Q: The surface this nanobody covers is made of a helix near the start of the target, plus nearby loops and strands. The target is a bacterial DUF4440 domain-containing protein.

Target: MDSPEAVLADEVRRLIEVVEQKRYSAMLASDVAALEDLLDDNLVYTHSFGERDDKAGYLEKVANRFFVYHEIHHSSERIIVRERCAIVAGTMRAKATVGTAIREINNSCMAVWGKSGNQWRLLAYQPTPLAG

Starting nanobody: QVQLVETGGGLVQPGGSLRLSCTASGFDFSEEPMTWYRQAPGKQRELVAVILTSPGRTNYTDSVRGRFTISRDNTKNMVYLQMNSLKPEDTAVYYCNVYGSDSWGQGTQVTVSS

Modelled complex:
């Protein structure tokens, strides 16, 4: 019989899968309002080639359509839950327009979610491009 | 802000019953697992029961399994703990919470006198 702690950890993994899907759906839709709710105020977002944005910078690029995603395929291969923190290790493949260029994205990635107030929000994102 | 108000505690004889209530606000109640903890004097706060968002998904620490029942009412943003067959070792301040919150109510005292 599972402990209440184990049951809670499993439920948190499910909740993190939900917010991960919401984030990628909001990216596909260029939904600034949804992203604002999902991103932590202290966000450290690293892009594929090492550029970093804070929350305001990331949202500005979405609002100005500097990044436009045309398709995203993602998986959450492992989710580690620790108190108010969850770490997602996964992959992300996408086709996007970045500025005026179409990019094929194939990344191994780590996402860190923090519980701020009573909401899970993305605190950090770090991709590593996978070599062809 | 997360706010939690526990009620329903009291003094009861061994073998008796009490029903605790918790009113919760400041978050999306129906989308969060809810918990009951207790803290006896000089001891650390311990998790007693959990209720998930899925109907019927509950779990309990071994010392209360079969005696305590956690339930929730999402229309009233309330969590309950029905405590039966109470023992002196159940004496504690009882707290509800939402998982991962560092905000706590005042709790409600349950005293089971021998």
């Amino acid at each position: 019989m599972d402990s209440p702690e184990a049951v809670l950890a499993d439920e948190v993994r499910r909740l993190i899968e939900v917010v991960e899907q919401k984030r990628y759906s909001a990216m596909l839709a260029s939904d600034v309002a949804a992203l604002e709710d999902l991103l932590d105020d202290n966000l450290v977002y690293t892009h594929s080639f090492g550029e970093r944005d804070d929350k305001a910078g990331y949202l500005e690029k979405v609002a100005n359509r500097f990044f436009v995603y045309h398709e995203i395929h993602h998986s959450s291969e492992r989710i580690i839950v620790r108190e108010r923190c969850a770490i997602v290790a996964g992959t992300m493949r996408a086709k996007a327009t970045v500025g005026t260029a179409i990019r094929e994205i194939n990344n191994s990635c780590m996402a860190v979610w923090g519980k701020s107030g009573n909401q899970w929000r993305l605190l950090a994102y770090q991709p590593t491009p996978l070599a062809g | 802000q997360v706010q939690l108000v526990e009620t329903g505690g009291g003094l009861v004889q061994p073998g008796g019953s009490l029903r605790l209530s918790c009113t919760a606000s400041g978050f999306d109640f129906s989308e969060e697992p809810m918990t009951w903890y207790r803290q006896a004097p000089g001891k650390q706060r311990e998790l007693v029961a959990v209720i998930l968002t899925s109907p019927g998904r509950t779990n309990y620490t071994d010392s209360v399994r079969g005696r305590f029942t956690i339930s929730r009412d999402n229309t009233k943003n309330m969590v309950y703990l029905q405590m039966n067959s109470l023992k002196p070792e159940d004496t504690a301040v009882y707290y509800c919470n939402v998982y991962g919150s560092d905000s706590w109510g005042q709790g409600t005292q349950v005293t089971v006198s021998s």

How do they meet?

A: Every structure and binding outcome here is computed, not measured. Numbering is sequential along each chain, not an antibody scheme. The binder's P33, T35, L47, V50 and L52 cover the target helix around P4, V7, L8 and E11. Binder E32 forms a salt bridge with target K115, and CDR3 reaches target E83 and R84. Each trial is compared with the reference, the best design so far.

Q: Is predicted binding preserved, improved or reduced following V50P+N59H?

A: Reduced, with no reliable pose. In CDR2, V50 rests on target P4 and L8, and N59 hydrogen-bonds to the backbone of target D2. Proline may distort the strand, or histidine may fit poorly.

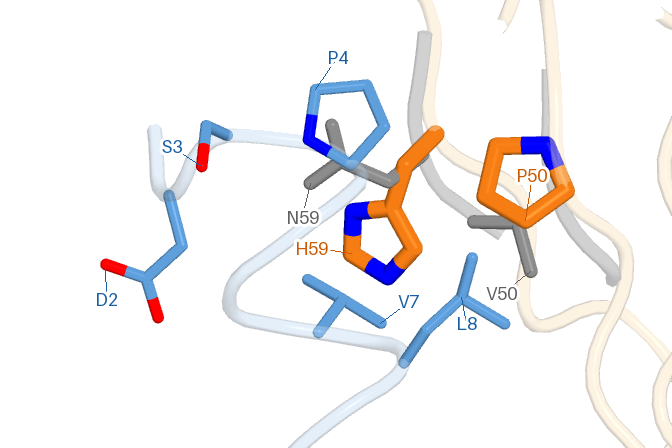
V50P+N59H near target D2, P4 and L8, with old side chains gray, new ones orange and target residues blue. Throughout, dashed lines are the polar contacts of just the one model drawn; the text goes by what most predictions agree on, which may be fewer bonds.

Q: True or false: Y99P+S101N weakens predicted binding.

A: False, it strengthens it, and this becomes the reference. In CDR3, proline gives up tyrosine's contacts with target L8 and E83, but keeps V12 and the backbone hydrogen bond to K115. Position 101 only grazes target R84 either way. A stiffer loop might explain the gain.

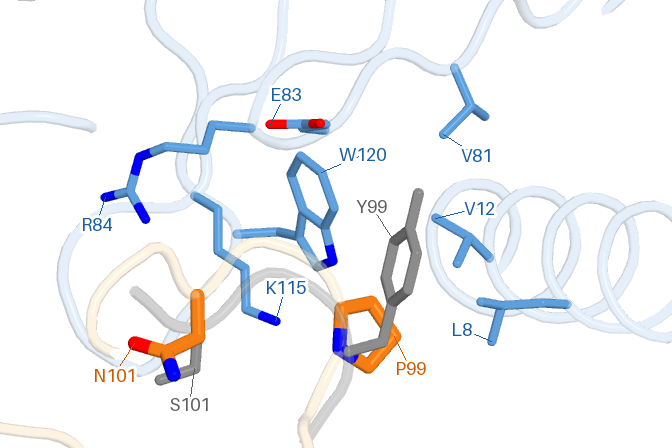
Y99P+S101N near target L8, V12, E83, R84 and K115.

Q: Is L52Y+P99W predicted to gain affinity?

A: No, it loses a great deal, and the pose becomes uncertain. L52 in CDR2 lies against target V7 and E11, and P99 against V12. Either new ring could crowd the helix.

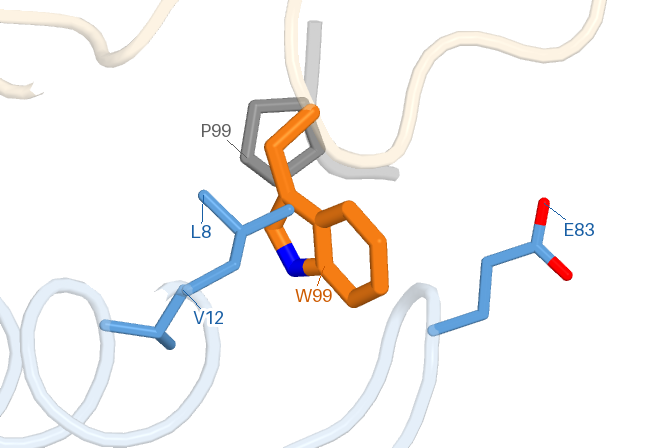
P99W near target L8, V12 and E83.

Q: What happens to predicted binding with E31F+N59E?

A: It is reduced. Position 31 in CDR1 still just brushes target L15. E59 keeps target P4 and V7 but also meets the acidic D2, perhaps unfavorably. Binder D102 gains a salt bridge to target R84, while binder T53 loses its hydrogen bond to R14.

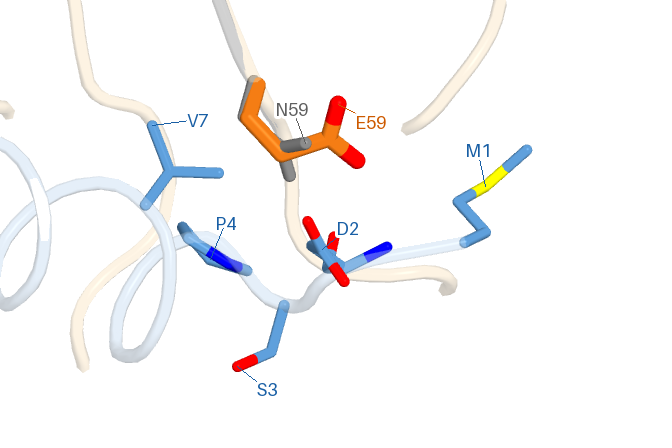
N59E near target D2, P4 and V7.

Q: True or false: P33I+V50L makes a weaker binder in the model.

A: True. I33 in CDR1 and L50 touch the same helix residues as before, but the binder's T35, L52 and T53 lose contacts with target L8, V7 and E11, respectively. The added bulk may nudge these neighbors away.

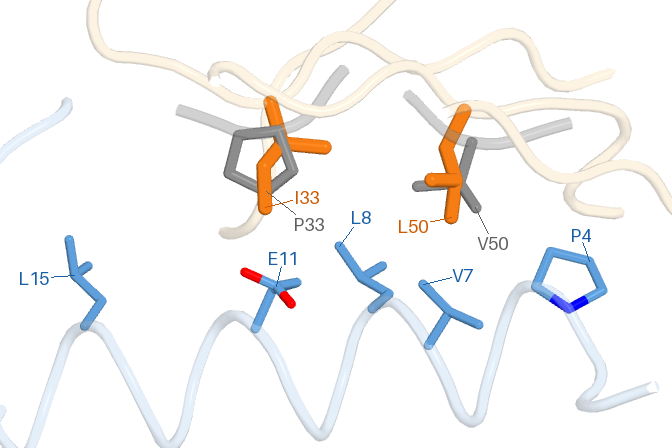
P33I+V50L near target P4, V7, L8 and E11.

Q: Does G26I+D102L raise predicted affinity?

A: Yes, and it becomes the reference. In CDR3, L102 settles against target R84, which aspartate hardly reached, plausibly using arginine's hydrocarbon stem. Position 26 in CDR1 still only skims target N118. Binder F27 shifts from target N118 to Q119, and P99 picks up L8.

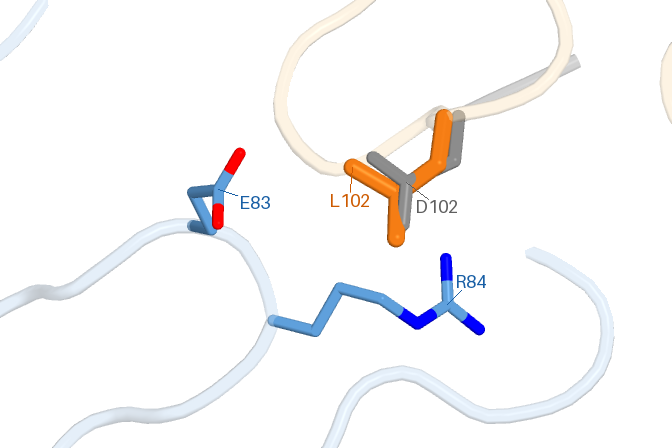
D102L near target E83 and R84.

Q: Does E32Y+R57K preserve, improve or reduce predicted binding?

A: It reduces it sharply. Y32 in CDR1 hydrogen-bonds to the backbone of target N118, but the salt bridge to K115 is gone. K57 in CDR2 loses only a marginal contact with target E11, so the missing charge pair is the likelier cause.

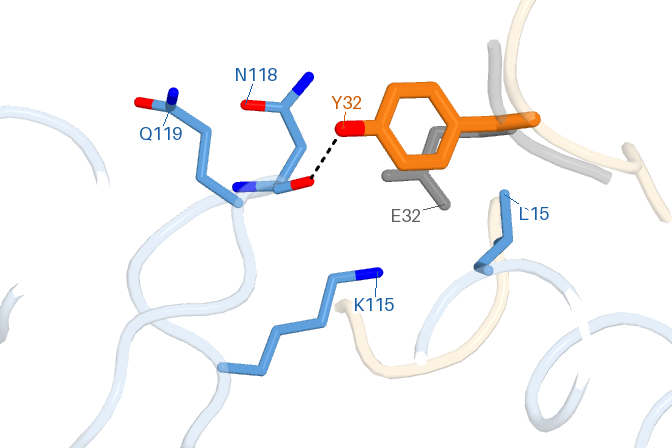
E32Y near target K115 and N118.

Q: True or false: E32R+P33Y is expected to bind more weakly.

A: True, far more weakly, with no dependable pose. Arginine would put a positive charge beside target K115. Tyrosine would need room where the compact P33 meets target L8, E11 and L15.

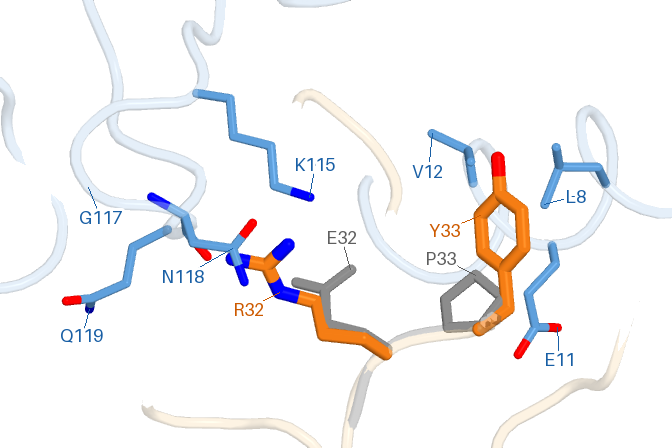
E32R+P33Y laid onto the earlier design's pose, near target L8, E11 and K115.

Q: Is V50Y+L102Y a predicted gain in affinity?

A: No, it is a large loss, and the binder cannot be placed with confidence. Tyrosine may be too big for valine's spot on target P4 and L8, or for leucine's on R84.

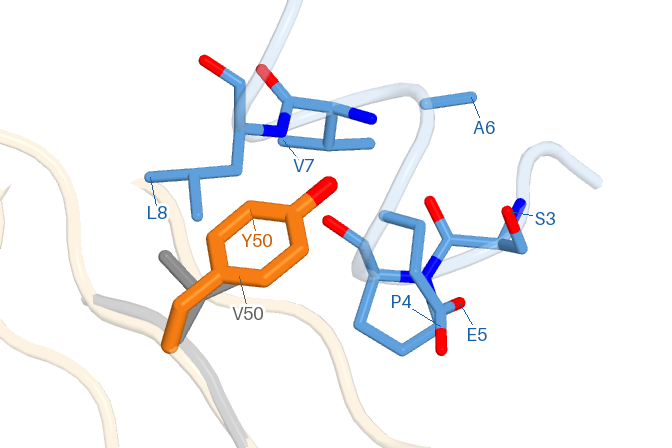
V50Y laid onto the earlier design's pose, near target P4, V7 and L8.

Q: How does predicted binding respond to N59M+G100Y?

A: It falls steeply. M59 keeps target P4 and V7, but its side chain cannot hydrogen-bond to D2. Y100 in CDR3 retains the backbone bond to target R84 and adds V12, V81 and E83. Yet binder E32 loses its salt bridge and V50 leaves target P4, suggesting that the new contacts displace established ones.

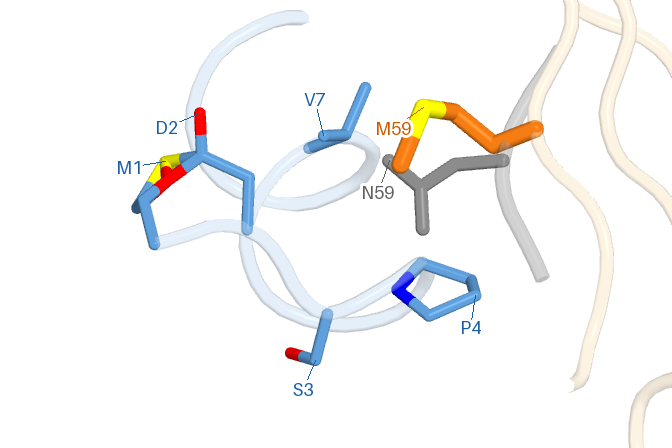
N59M near target D2, P4 and V7.

Q: True or false: F27L+L52H lowers predicted affinity.

A: True, greatly, and no clear pose emerges. Leucine removes the CDR1 ring lying on target Q119, while histidine brings a polar ring to target V7 and E11. Either could be responsible.

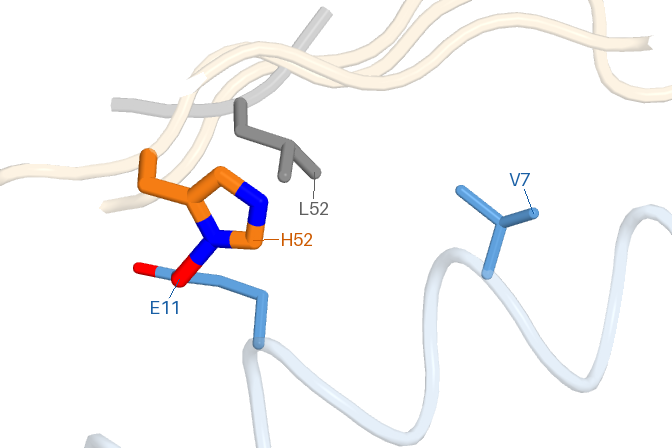
L52H near target V7 and E11.

Q: Does P33H+L102R increase computed affinity?

A: No, it drops a long way. H33 keeps target L8 and E11 but loses L15. R102 scarcely meets target E83 and R84, perhaps repelled by the latter. Binder R57 gains a salt bridge to target E11, but the binder's V2, F27 and T35 lose contacts.

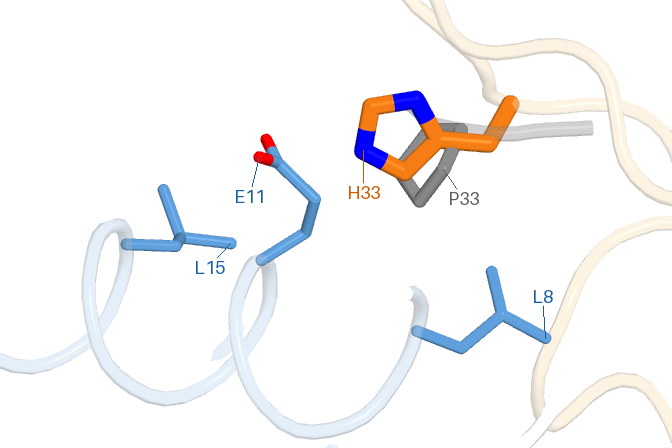
P33H near target L8, E11 and L15.

Q: Is modelled binding preserved, improved or reduced by N59M+L102W?

A: Much reduced, without a trustworthy pose. Methionine again removes the amide that bonds to target D2, and tryptophan may be too bulky beside target R84. Neither is tested alone.

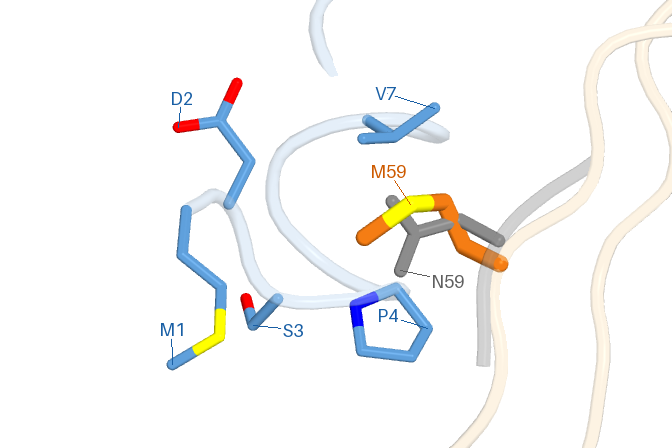
N59M near target D2, P4 and V7.

Q: True or false: P33A+N101G weakens the predicted interaction.

A: True, by a wide margin. Alanine keeps only a trace of proline's contact with target L8 and loses E11 and L15. Binder T53 also loses its hydrogen bond to E11. G101 gives up just a faint touch on target R84.

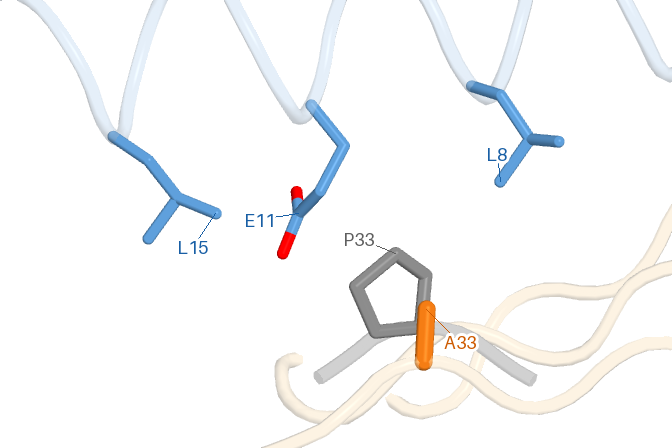
P33A near target L8, E11 and L15.

Q: Is S54D+N101G expected to gain affinity?

A: Yes, and it becomes the reference. Position 54 in CDR2 has no lasting target contact either way, and 101 stays at the fringe of target R84. Binder E32 now also leans on target N118, but the contacts don't really explain the gain. Since N101G is tolerated here, P33A probably caused the previous loss.

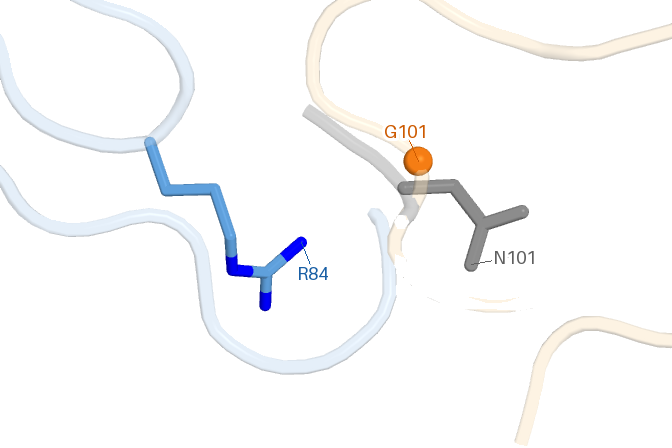
N101G near target R84.

Q: Where does I26L+L52V leave predicted binding?

A: Greatly reduced. I26 rests on target N118 in this reference, and leucine loses that contact. The shorter V52 keeps target E11 but misses V7. Binder F27 and T53 also lose backbone hydrogen bonds to target N118 and E11, so even conservative mutations seem to unsettle these loops.

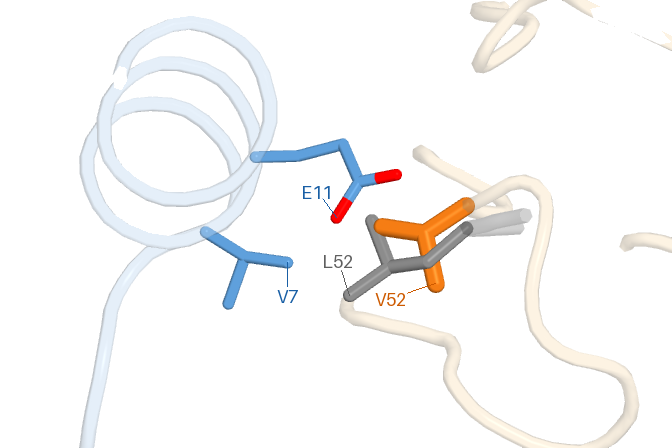
L52V near target V7 and E11.

Q: True or false: I26G+L102D gives weaker predicted binding.

A: True. Restoring these starting residues gives D102 a salt bridge to target R84, but G26 leaves target N118, and binder F27 and E32 lose their hydrogen bonds to it. The charge pair apparently cannot make up for that.

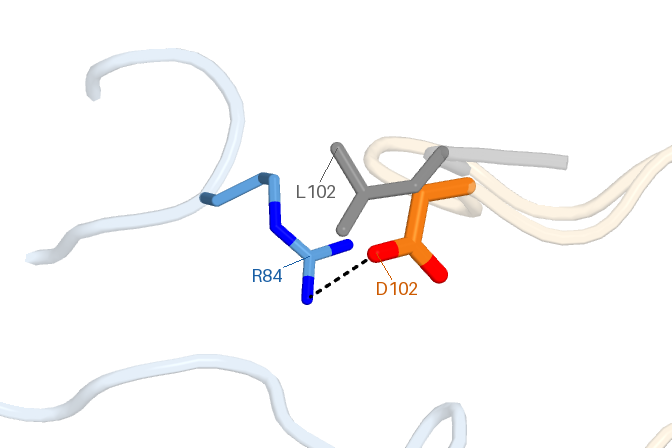
L102D near target R84.

Q: Which design is best overall?

A: The one carrying G26I+S54D+Y99P+S101G+D102L. It is predicted to bind far better than the start, with a confidently modelled interface.

Final nanobody: QVQLVETGGGLVQPGGSLRLSCTASIFDFSEEPMTWYRQAPGKQRELVAVILTDPGRTNYTDSVRGRFTISRDNTKNMVYLQMNSLKPEDTAVYYCNVPGGLSWGQGTQVTVSS

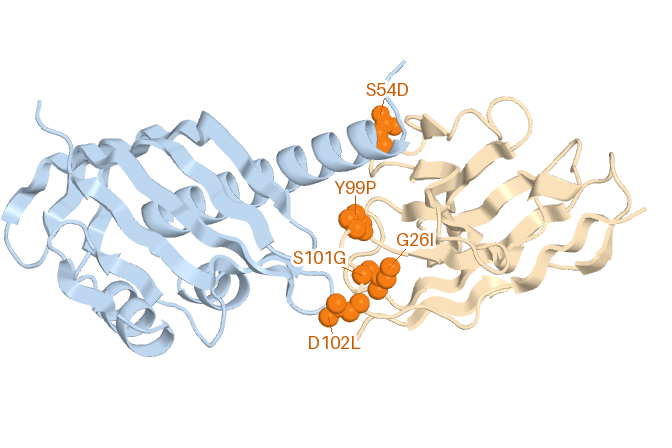
The final complex, with the target pale blue, the binder pale orange and side chains that differ from the start as orange spheres.

Q: What does this target want from a binder?

A: The predictions favor a close, mostly nonpolar fit over the target helix from P4 to L15, supplied by the binder's P33, V50, L52 and P99, with T35 and L47 alongside. Around it they favor polar partners: an acid at binder 32 for target K115, threonine at 53 for E11 and R14, and asparagine at 59 for the D2 backbone. At the edges, they favor binder I26 and F27 against target N118 and Q119, and G100 and L102 against R84.

They disfavor large rings at binder 33, 50, 52, 100 and 102, shrinking 33 or 52, and positive charge facing target K115 or R84. Because the mutations come in pairs, each single-position preference remains an inference.